Scientist: The target is an XRE-family transcriptional regulator with a helix-turn-helix domain, from Spelaeicoccus albus. Every structure and outcome here is computed, not measured: a model's interface score stands in for binding.
Target sequence: MRHPKIRERVAANIRARRIEAGLSQEQLAKLAGVERKTINRTEAIRTSPRIDVLGAIAEALNSSVEDLIRAD
Starting binder sequence: SNNEKLERSLDARAKTLLQIARRIKAKPSEAHAEVFISLGEDTKKILQKAAAEGRPISGAPLKIRAIEAFKKKDYDETIRLLEEALQ

Predicted starting complex, target first:
């Protein structure tokens, strides 16, 4: 794994924003137009999403790719 | 405080509902409507519980009315009420 801290950060930001919005992984997947397993694997730090997938997730969360990548 | 965390969560839910309603108005989607209904029912239950406990929640009546308007497929009213609730 080349960039484990970035993968972990993205996973944490997605999960936190999804939970705050009251969304299940399946609901987020429906809004983002991706499979539920894509959300599950991304949040479990099992995969790095492609940039277009990350963009769709960000839009579904009323957020931006920058916000999902940002530390903190 | 506990109430401030609840207010932020309810506002985040309302913003998500607003975005979904805007998307459905622009392009009908059964999948998005299903998400709106389920998130809306969960949100309404939280708002009703807060009211029963005497906890003031900003824009609570407007949020509930918006969720009910969506069930009647009144997307313009849904959007209007959610925009006002989030002022």
The starting binder is the first working design. Does the variant with leucine in place of Arg13, tyrosine in place of Thr16 and valine in place of Ala31 outperform it at binding?

Colleague: No, it is predicted to underperform by a wide margin. In the working design, Arg13 and Thr16 sit on the binder's first helix, Arg13 against the target's Ala21 and Gly22 and Thr16 against its Leu23. Ala31, on the second helix, only grazes the target's Lys30. The variant has no reliable predicted placement, so its contacts can't be compared. Tyrosine is much bulkier than threonine, so crowding is possible, but three changes together leave the cause open.

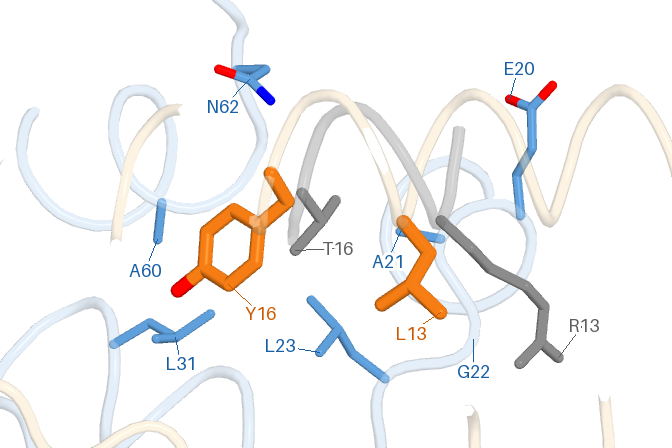
Leucine in place of Arg13 and tyrosine in place of Thr16, laid onto the earlier design's pose near the target's Ala21, Gly22 and Leu23, with old side chains gray, new ones orange and target residues blue. Throughout, dashed lines are the polar contacts of just the one model drawn; the discussion ignores those that don't recur across predictions.

Scientist: Suppose the working design, still the starting binder, acquires asparagine in place of Arg13 and glutamine in place of Glu34. Which way would binding move?

Colleague: Downward, by the prediction. Asparagine is shorter than arginine and only brushes the target's Ala21 and Gly22. On the second helix, Glu34 forms a salt bridge with the target's Lys30; glutamine has no charge and keeps just a marginal contact. The binder's Ser9, Ala12 and Gln19 also lose contacts, while Thr16 gains a hydrogen bond to the backbone of Ala21. The lost charge pairing probably contributes, though the two changes aren't separated.

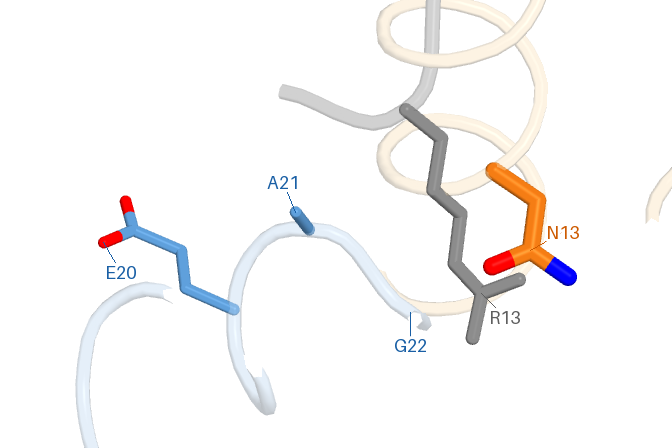
Asparagine in place of Arg13, beside the target's Glu20, Ala21 and Gly22.

Scientist: The starting binder remains the working design. Can isoleucine in place of Arg8, isoleucine in place of Val35 and phenylalanine in place of Leu39 be regarded as beneficial for engaging the target?

Colleague: No, the combination is predicted to be strongly detrimental. Arg8 begins with only a glancing contact to the target's Glu20. Val35 packs against the target's Gln27, Lys30 and Leu31, and Leu39 against its Gly22, both from the second helix. The model finds no trustworthy pose for the variant. Isoleucine can't offer Glu20 a positive charge, which may matter, but nothing here says which change does the damage.

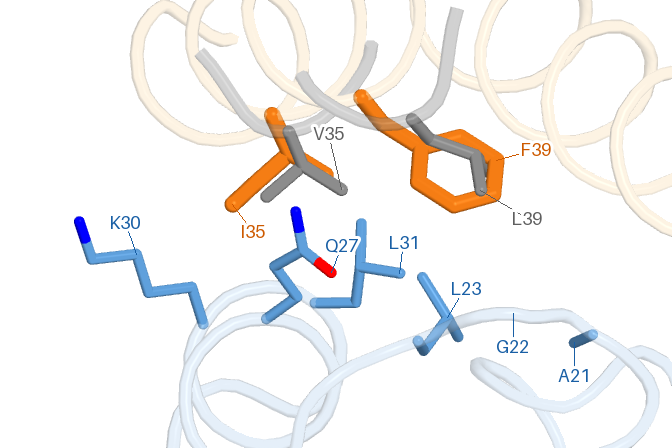
Isoleucine in place of Val35 and phenylalanine in place of Leu39, near the target's Gly22, Gln27, Lys30 and Leu31.

Scientist: Same working design. Up, down or flat: binding after tyrosine in place of Arg13 and valine in place of Ser38?

Colleague: Down, and steeply, in the model. Arg13 rests on the target's Ala21 and Gly22, and Ser38, on the second helix, hydrogen-bonds to its Gln27. The variant's placement is too uncertain to read new contacts from. Valine's side chain can't hydrogen-bond, so Gln27 probably loses its partner; what tyrosine contributes remains unknown.

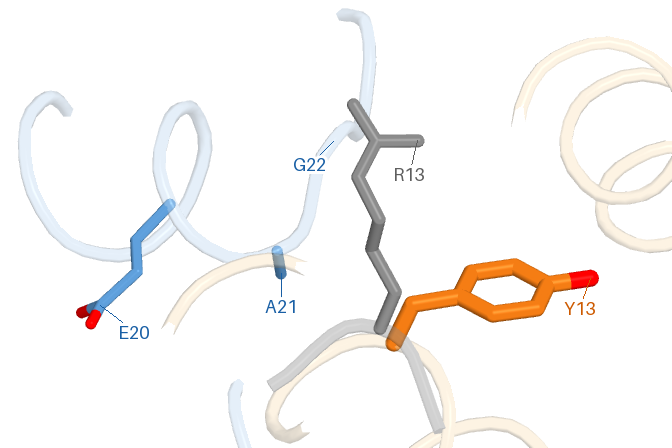
Tyrosine in place of Arg13, laid onto the earlier design's pose beside the target's Glu20, Ala21 and Gly22.

Scientist: Still on the starting binder, tell me plainly whether valine in place of Thr16 with phenylalanine in place of Leu39 helps or harms binding.

Colleague: It harms predicted binding, badly. Yet both new side chains touch the target: Val16 keeps Thr16's packing on Leu23, and Phe39 reaches Ala21 and Leu23 as well as the Gly22 that Leu39 covers. Elsewhere, Ser9 and Ala12 lose their contacts with Glu20, and Arg13 loses Ala21. Perhaps the larger aromatic ring pushes the first helix out of place, but more contact at position 39 clearly doesn't rescue the variant.

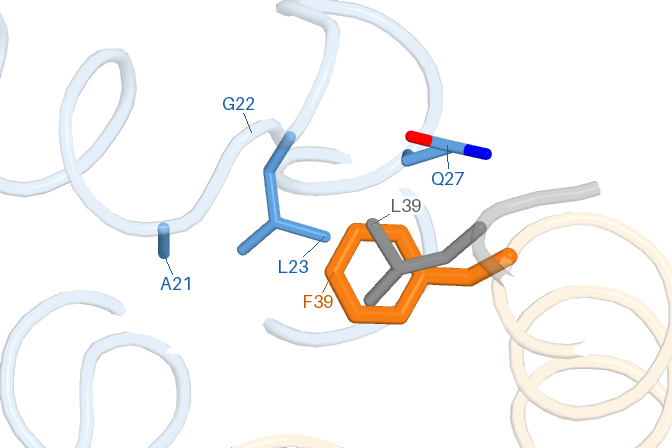
Phenylalanine in place of Leu39, with the target's Ala21, Gly22, Leu23 and Gln27.

Scientist: With the starting binder still in place, is arginine in place of Ala12, together with valine in place of Thr43, likely to strengthen binding?

Colleague: Yes, likely; the variant is predicted to bind better and becomes the working design. Ala12, on the first helix, merely packs on the target's Glu20, whereas Arg12 adds a salt bridge to it. Opposite charges meeting there plausibly help. Position 43 has no steady target contact before or after. Thr16 and Asp42 gain hydrogen bonds, to the backbone of Ala21 and to Gln27, while Ser9, Arg13 and Gln19 each lose a contact.

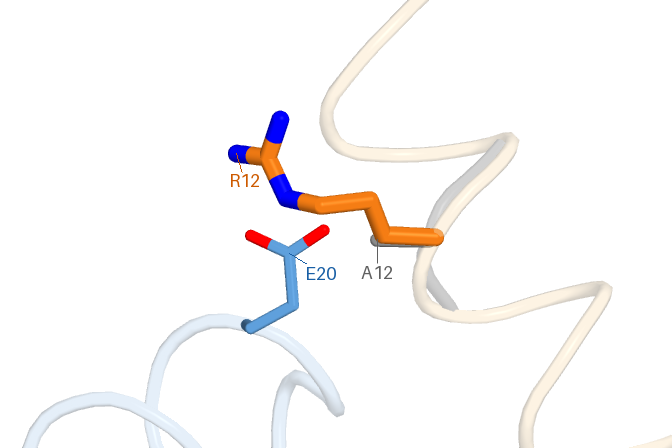
Arginine in place of Ala12, with the old binder laid onto the new pose beside the target's Glu20.

Scientist: So the working design now carries Arg12 and Val43. Does the variant with serine in place of Ala31 and isoleucine in place of Val35 outperform it?

Colleague: No, it falls far short in the prediction. Ile35 packs on the same target residues as Val35: Gln27, Lys30 and Leu31. Ser31 loses Ala31's slight contact with Lys30, and Glu34 loses its salt bridge to that lysine. Ile20, Arg23 and Leu39 gain contacts while Arg13 and Thr16 lose some. This mixed picture doesn't explain so large a drop.

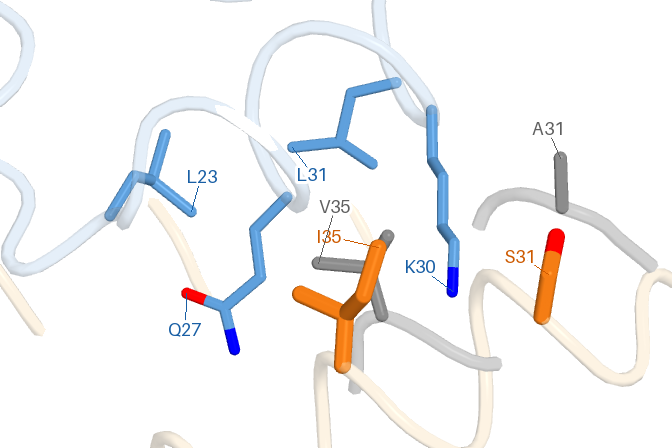
Isoleucine in place of Val35 and serine in place of Ala31, near the target's Gln27, Lys30 and Leu31.

Scientist: Say the design with Arg12 and Val43 acquires glutamine in place of Arg12, tyrosine in place of Arg13 and isoleucine in place of Leu39. Which direction would binding move?

Colleague: Downward, and far, most likely. Gln12 gives up the salt bridge with the target's Glu20 and barely meets it. Tyr13 still packs on Gly22, as Arg13 does, and Ile39 makes only a faint contact, much like Leu39. Thr16 also loses Leu23, and Asp42 loses Gln27. Removing the positive charge facing Glu20 is a reasonable partial explanation.

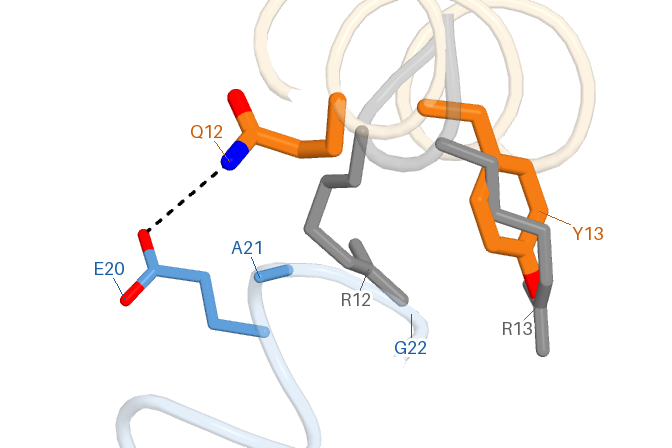
Glutamine in place of Arg12 and tyrosine in place of Arg13, beside the target's Glu20, Ala21 and Gly22.

Scientist: The Arg12 and Val43 design stands. Can asparagine in place of Thr16 plus histidine in place of Leu39 be regarded as beneficial?

Colleague: No, the pair is predicted to be highly detrimental. Thr16 hydrogen-bonds to the backbone of the target's Ala21 and packs on Ala21 and Leu23; Asn16 keeps only the packing on Ala21. His39 looks busier than Leu39, with a hydrogen bond to Ala21's backbone and packing on Gly22 and Leu23. Asparagine is more polar than threonine, so it may suit Leu23 less well.

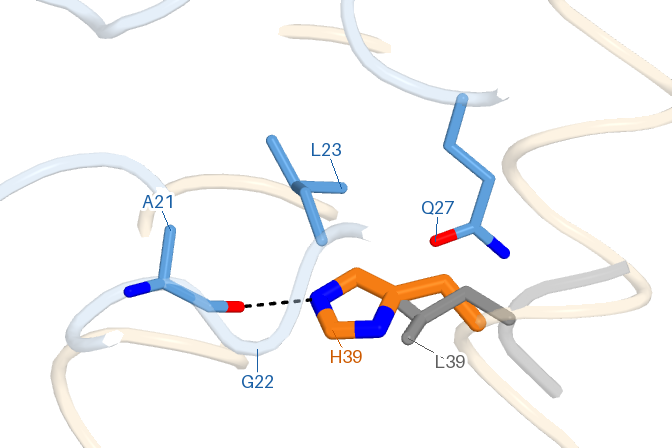
Histidine in place of Leu39, with the target's Ala21, Gly22, Leu23 and Gln27.

Scientist: Up, down or flat, again from the Arg12 and Val43 design: binding after asparagine in place of Arg12, histidine in place of Arg13 and isoleucine in place of Leu39?

Colleague: Down, according to the model. Asn12 still packs on the target's Glu20 but has no charge to form Arg12's salt bridge, which may be the main loss. His13 maintains the packing on Gly22, Ile39 packs on Leu23, and Ile20 gains Leu31. Those hydrophobic gains don't compensate.

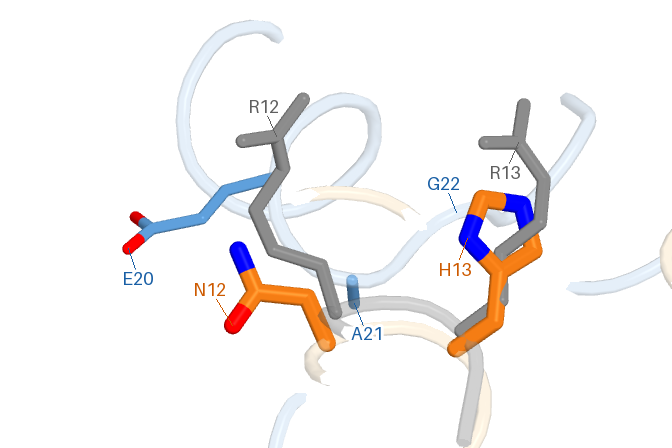
Asparagine in place of Arg12 and histidine in place of Arg13, beside the target's Glu20, Ala21 and Gly22.

Scientist: The working design is unchanged. Tell me plainly whether tyrosine in place of Gln19, arginine in place of Leu39 and histidine in place of Asp42 help or harm binding.

Colleague: Together they harm it, the model predicts. Gln19 packs on the target's Asn62; Tyr19 adds Glu59, including a hydrogen bond to its backbone. Arg39 hydrogen-bonds to Gly22's backbone and packs on Leu23 and Gln27, where Leu39 has only light contact. But His42 loses Asp42's hydrogen bond to Gln27, and Arg13 and Thr16 lose their packing on Gly22 and Leu23. The larger side chains may disturb the first helix's fit.

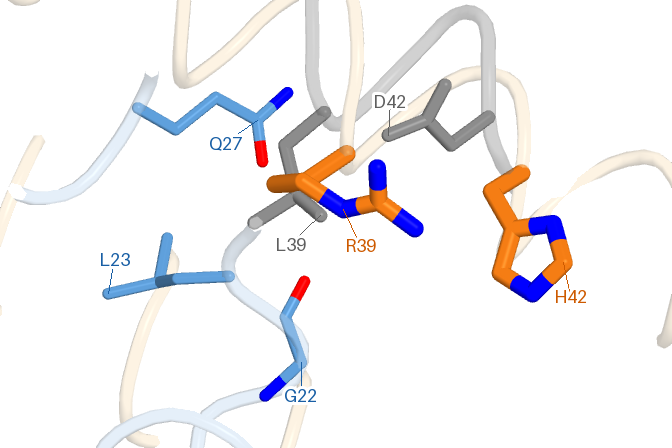
Arginine in place of Leu39 and histidine in place of Asp42, with the target's Gly22, Leu23 and Gln27.

Scientist: For that same design, is a combination of methionine in place of Thr16, leucine in place of His32 and phenylalanine in place of Glu34 likely to strengthen binding?

Colleague: No, it probably weakens it greatly. Thr16 contacts the target's Ala21 and Leu23, His32 packs on Leu31, and Glu34 pairs with Lys30. The variant yields no dependable pose to set against these. Phenylalanine can't replace glutamate's negative charge opposite Lys30, a likely cost, though its share can't be isolated.

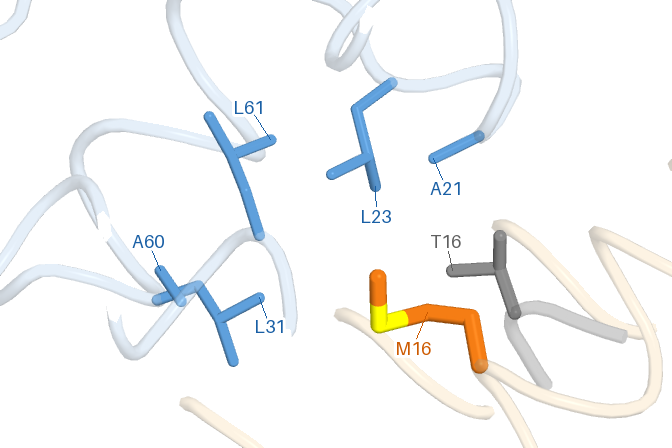
Methionine in place of Thr16, near the target's Ala21, Leu23, Leu31, Ala60 and Leu61.

Scientist: Does serine in place of Ala31, asparagine in place of Asp42 and leucine in place of Ile46 give a variant that outperforms the Arg12 and Val43 design?

Colleague: No, it is predicted to underperform. Ser31 touches the target's Lys30 as lightly as Ala31 does, and position 46 has no steady target contact either way. Asn42 loses Asp42's hydrogen bond to Gln27, while Ile20 gains packing on Leu31. The lost hydrogen bond is the clearest candidate, but the evidence is thin.

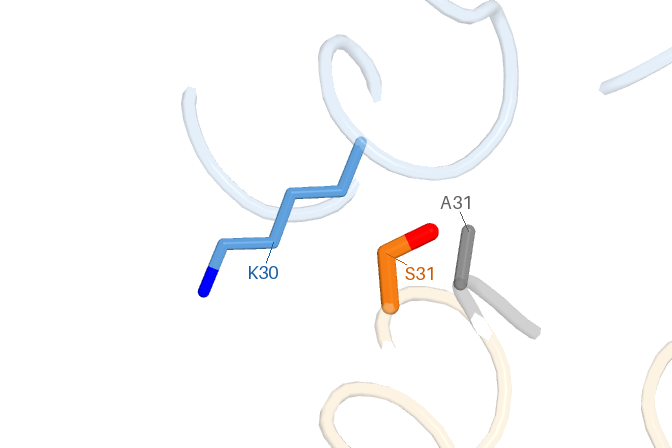
Serine in place of Ala31, near the target's Lys30.

Scientist: If the working design, unchanged, acquires leucine in place of Thr16, asparagine in place of Ser38 and histidine in place of Leu39, where does binding go?

Colleague: Downward, by a large margin, most likely. Thr16 holds Ala21's backbone and packs on Ala21 and Leu23, and Ser38 hydrogen-bonds to the target's Gln27. Leu39 contributes little in this pose. No confident arrangement emerges for the variant. Leucine can't make threonine's side-chain hydrogen bond, which may be part of the problem.

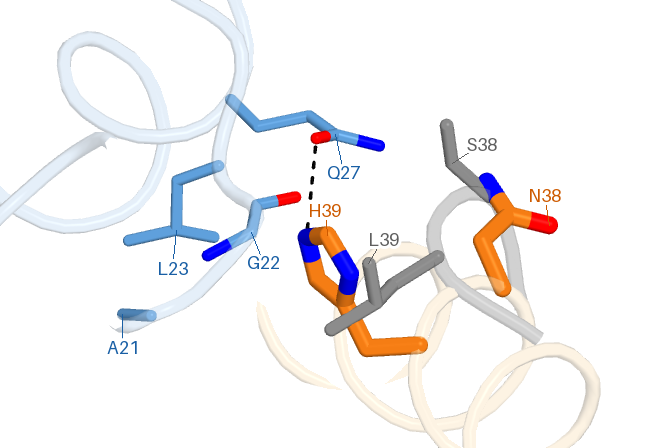
Histidine in place of Leu39 and asparagine in place of Ser38, with the target's Ala21, Gly22, Leu23 and Gln27.

Scientist: Can alanine in place of Arg12, isoleucine in place of Val35 and threonine in place of Val43 be regarded as beneficial to the Arg12 and Val43 design?

Colleague: Yes, the combination is predicted to be beneficial, and it becomes the working design. Ala12 gives up the salt bridge but packs on the target's Glu20 and Ala21. Arg8 now pairs with Glu20, and Ser9 hydrogen-bonds to its backbone, which may make up for losing Arg12's charge. Ile35 packs on Gln27, Lys30 and Leu31 as Val35 does. Position 43 still makes no steady contact. Glu34 loses its salt bridge, evidently a tolerable loss here.

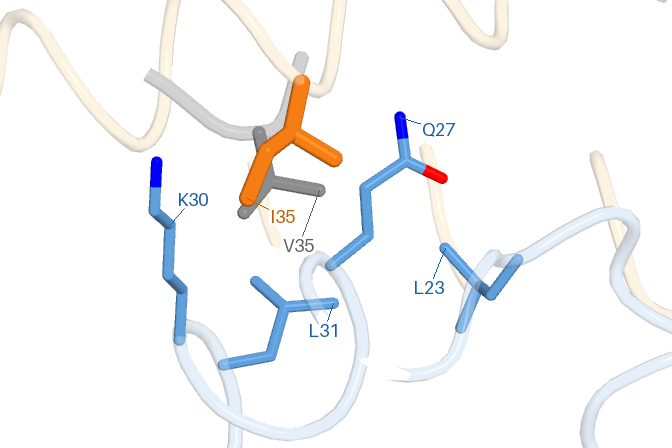
Isoleucine in place of Val35, with the target's Leu23, Gln27, Lys30 and Leu31.

Scientist: The working design now has Ala12, Ile35 and Thr43. Up, down or flat: binding after valine in place of Ala12 and glutamate in place of Arg13?

Colleague: Down, sharply, in the prediction. Ala12 packs on the target's Glu20 and Ala21, and Arg13 on Ala21. The variant has no credible pose. Glutamate brings a negative charge close to the target's own Glu20, so repulsion is a plausible cause, though valine's effect isn't separated out.

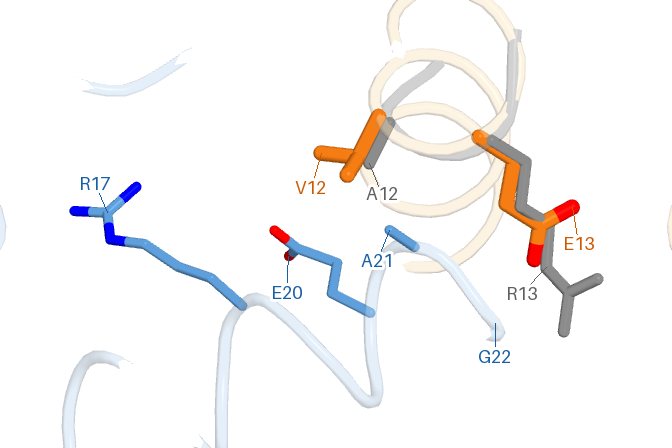
Valine in place of Ala12 and glutamate in place of Arg13, laid onto the earlier design's pose near the target's Arg17, Glu20, Ala21 and Gly22.

Scientist: Keeping the Ile35 design, tell me plainly: do serine in place of Arg13 and glycine in place of Lys15 help or harm binding?

Colleague: They harm it severely, by the model's estimate. Arg13 packs on the target's Ala21. Lys15 packs on Asn62, and its backbone hydrogen-bonds there too. The variant's pose is unresolved. Both replacements are much smaller, so lost packing is a fair guess; glycine may also loosen the helix.

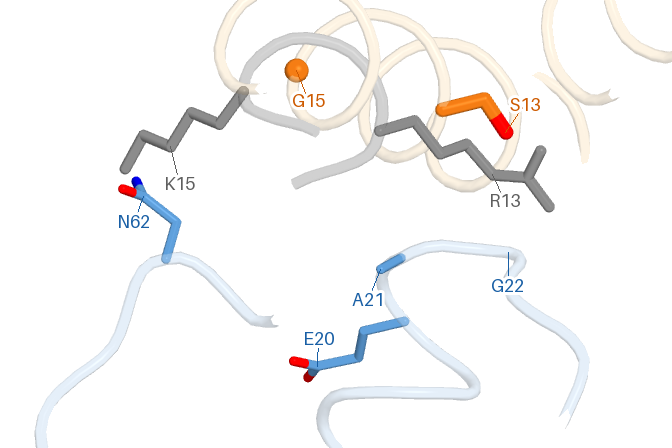
Serine in place of Arg13 and glycine in place of Lys15, near the target's Glu20, Ala21, Gly22 and Asn62.

Scientist: For the Ile35 design, are histidine in place of Arg8, serine in place of Lys15 and phenylalanine in place of Leu39 likely to strengthen predicted binding?

Colleague: No, they are predicted to weaken it greatly. Arg8 forms a salt bridge with the target's Glu20, Lys15 packs on Asn62, and Leu39 packs on Gly22. The model gives no firm placement for the variant. Histidine is a shorter and less dependable positive partner for Glu20, which may contribute, but the three effects remain entangled.

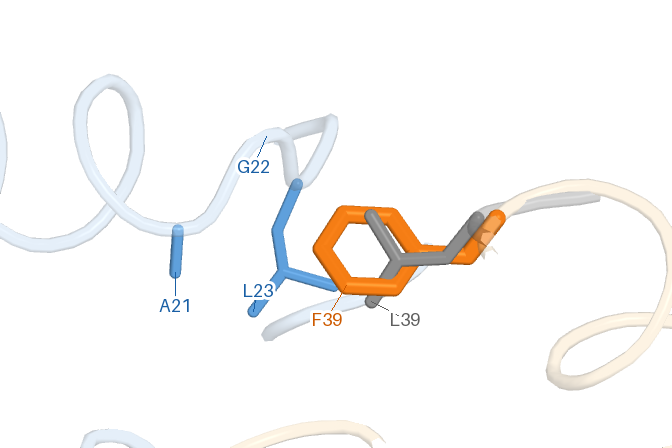
Phenylalanine in place of Leu39, laid onto the earlier design's pose near the target's Ala21, Gly22 and Leu23.

Scientist: Which design finishes best, and what does this target want from a binder?

Colleague: By the predictions, the Ile35 design is the overall best.
Final binder sequence: SNNEKLERSLDARAKTLLQIARRIKAKPSEAHAEIFISLGEDTKKILQKAAAEGRPISGAPLKIRAIEAFKKKDYDETIRLLEEALQ

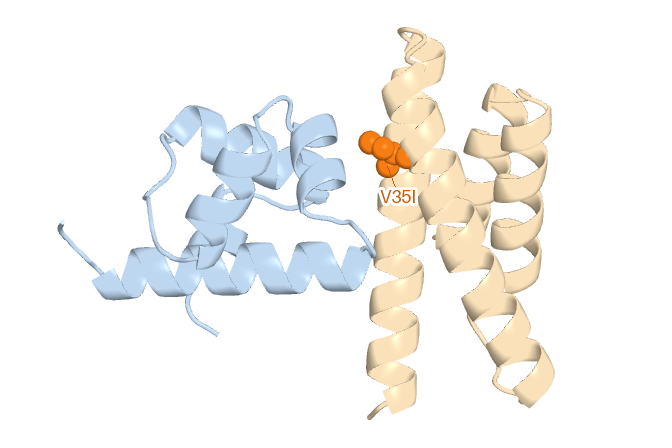
The whole final complex, with the target pale blue, the binder pale orange and the side chain that differs from the start shown as orange spheres.

Colleague: It differs from the starting binder only by isoleucine in place of Val35, and is predicted to bind far better. That comparison isolates the change, though the same isoleucine appears in two losing combinations, so its benefit may depend on its companions.

On the first helix, the predictions favor a positive side chain near the target's Glu20: Arg8 in the final design, or Arg12 in the earlier one. With Arg8 in that role, small Ala12 suffices. Ser9 adds a polar contact. Arg13 looks worth keeping, since every variant that replaces it loses, though it is never changed alone. Thr16 combines small size with some polarity beside Ala21 and Leu23; its replacements all lose too, always in company. Lys15 and Gln19 serve the polar edge at Glu59 and Asn62.

Around Leu31, the predictions favor hydrophobic Ile20 and Ile35, with His32 alongside. Leu39 seems to suit the site by Gly22 better than any substitute tried, again only in combinations. Avoid negative charge near Glu20, and be wary of aromatic bulk at position 39. Glu34 can pair with Lys30, but the best design does without that salt bridge. Above all, extra contacts at one position don't guarantee a better predicted fit overall.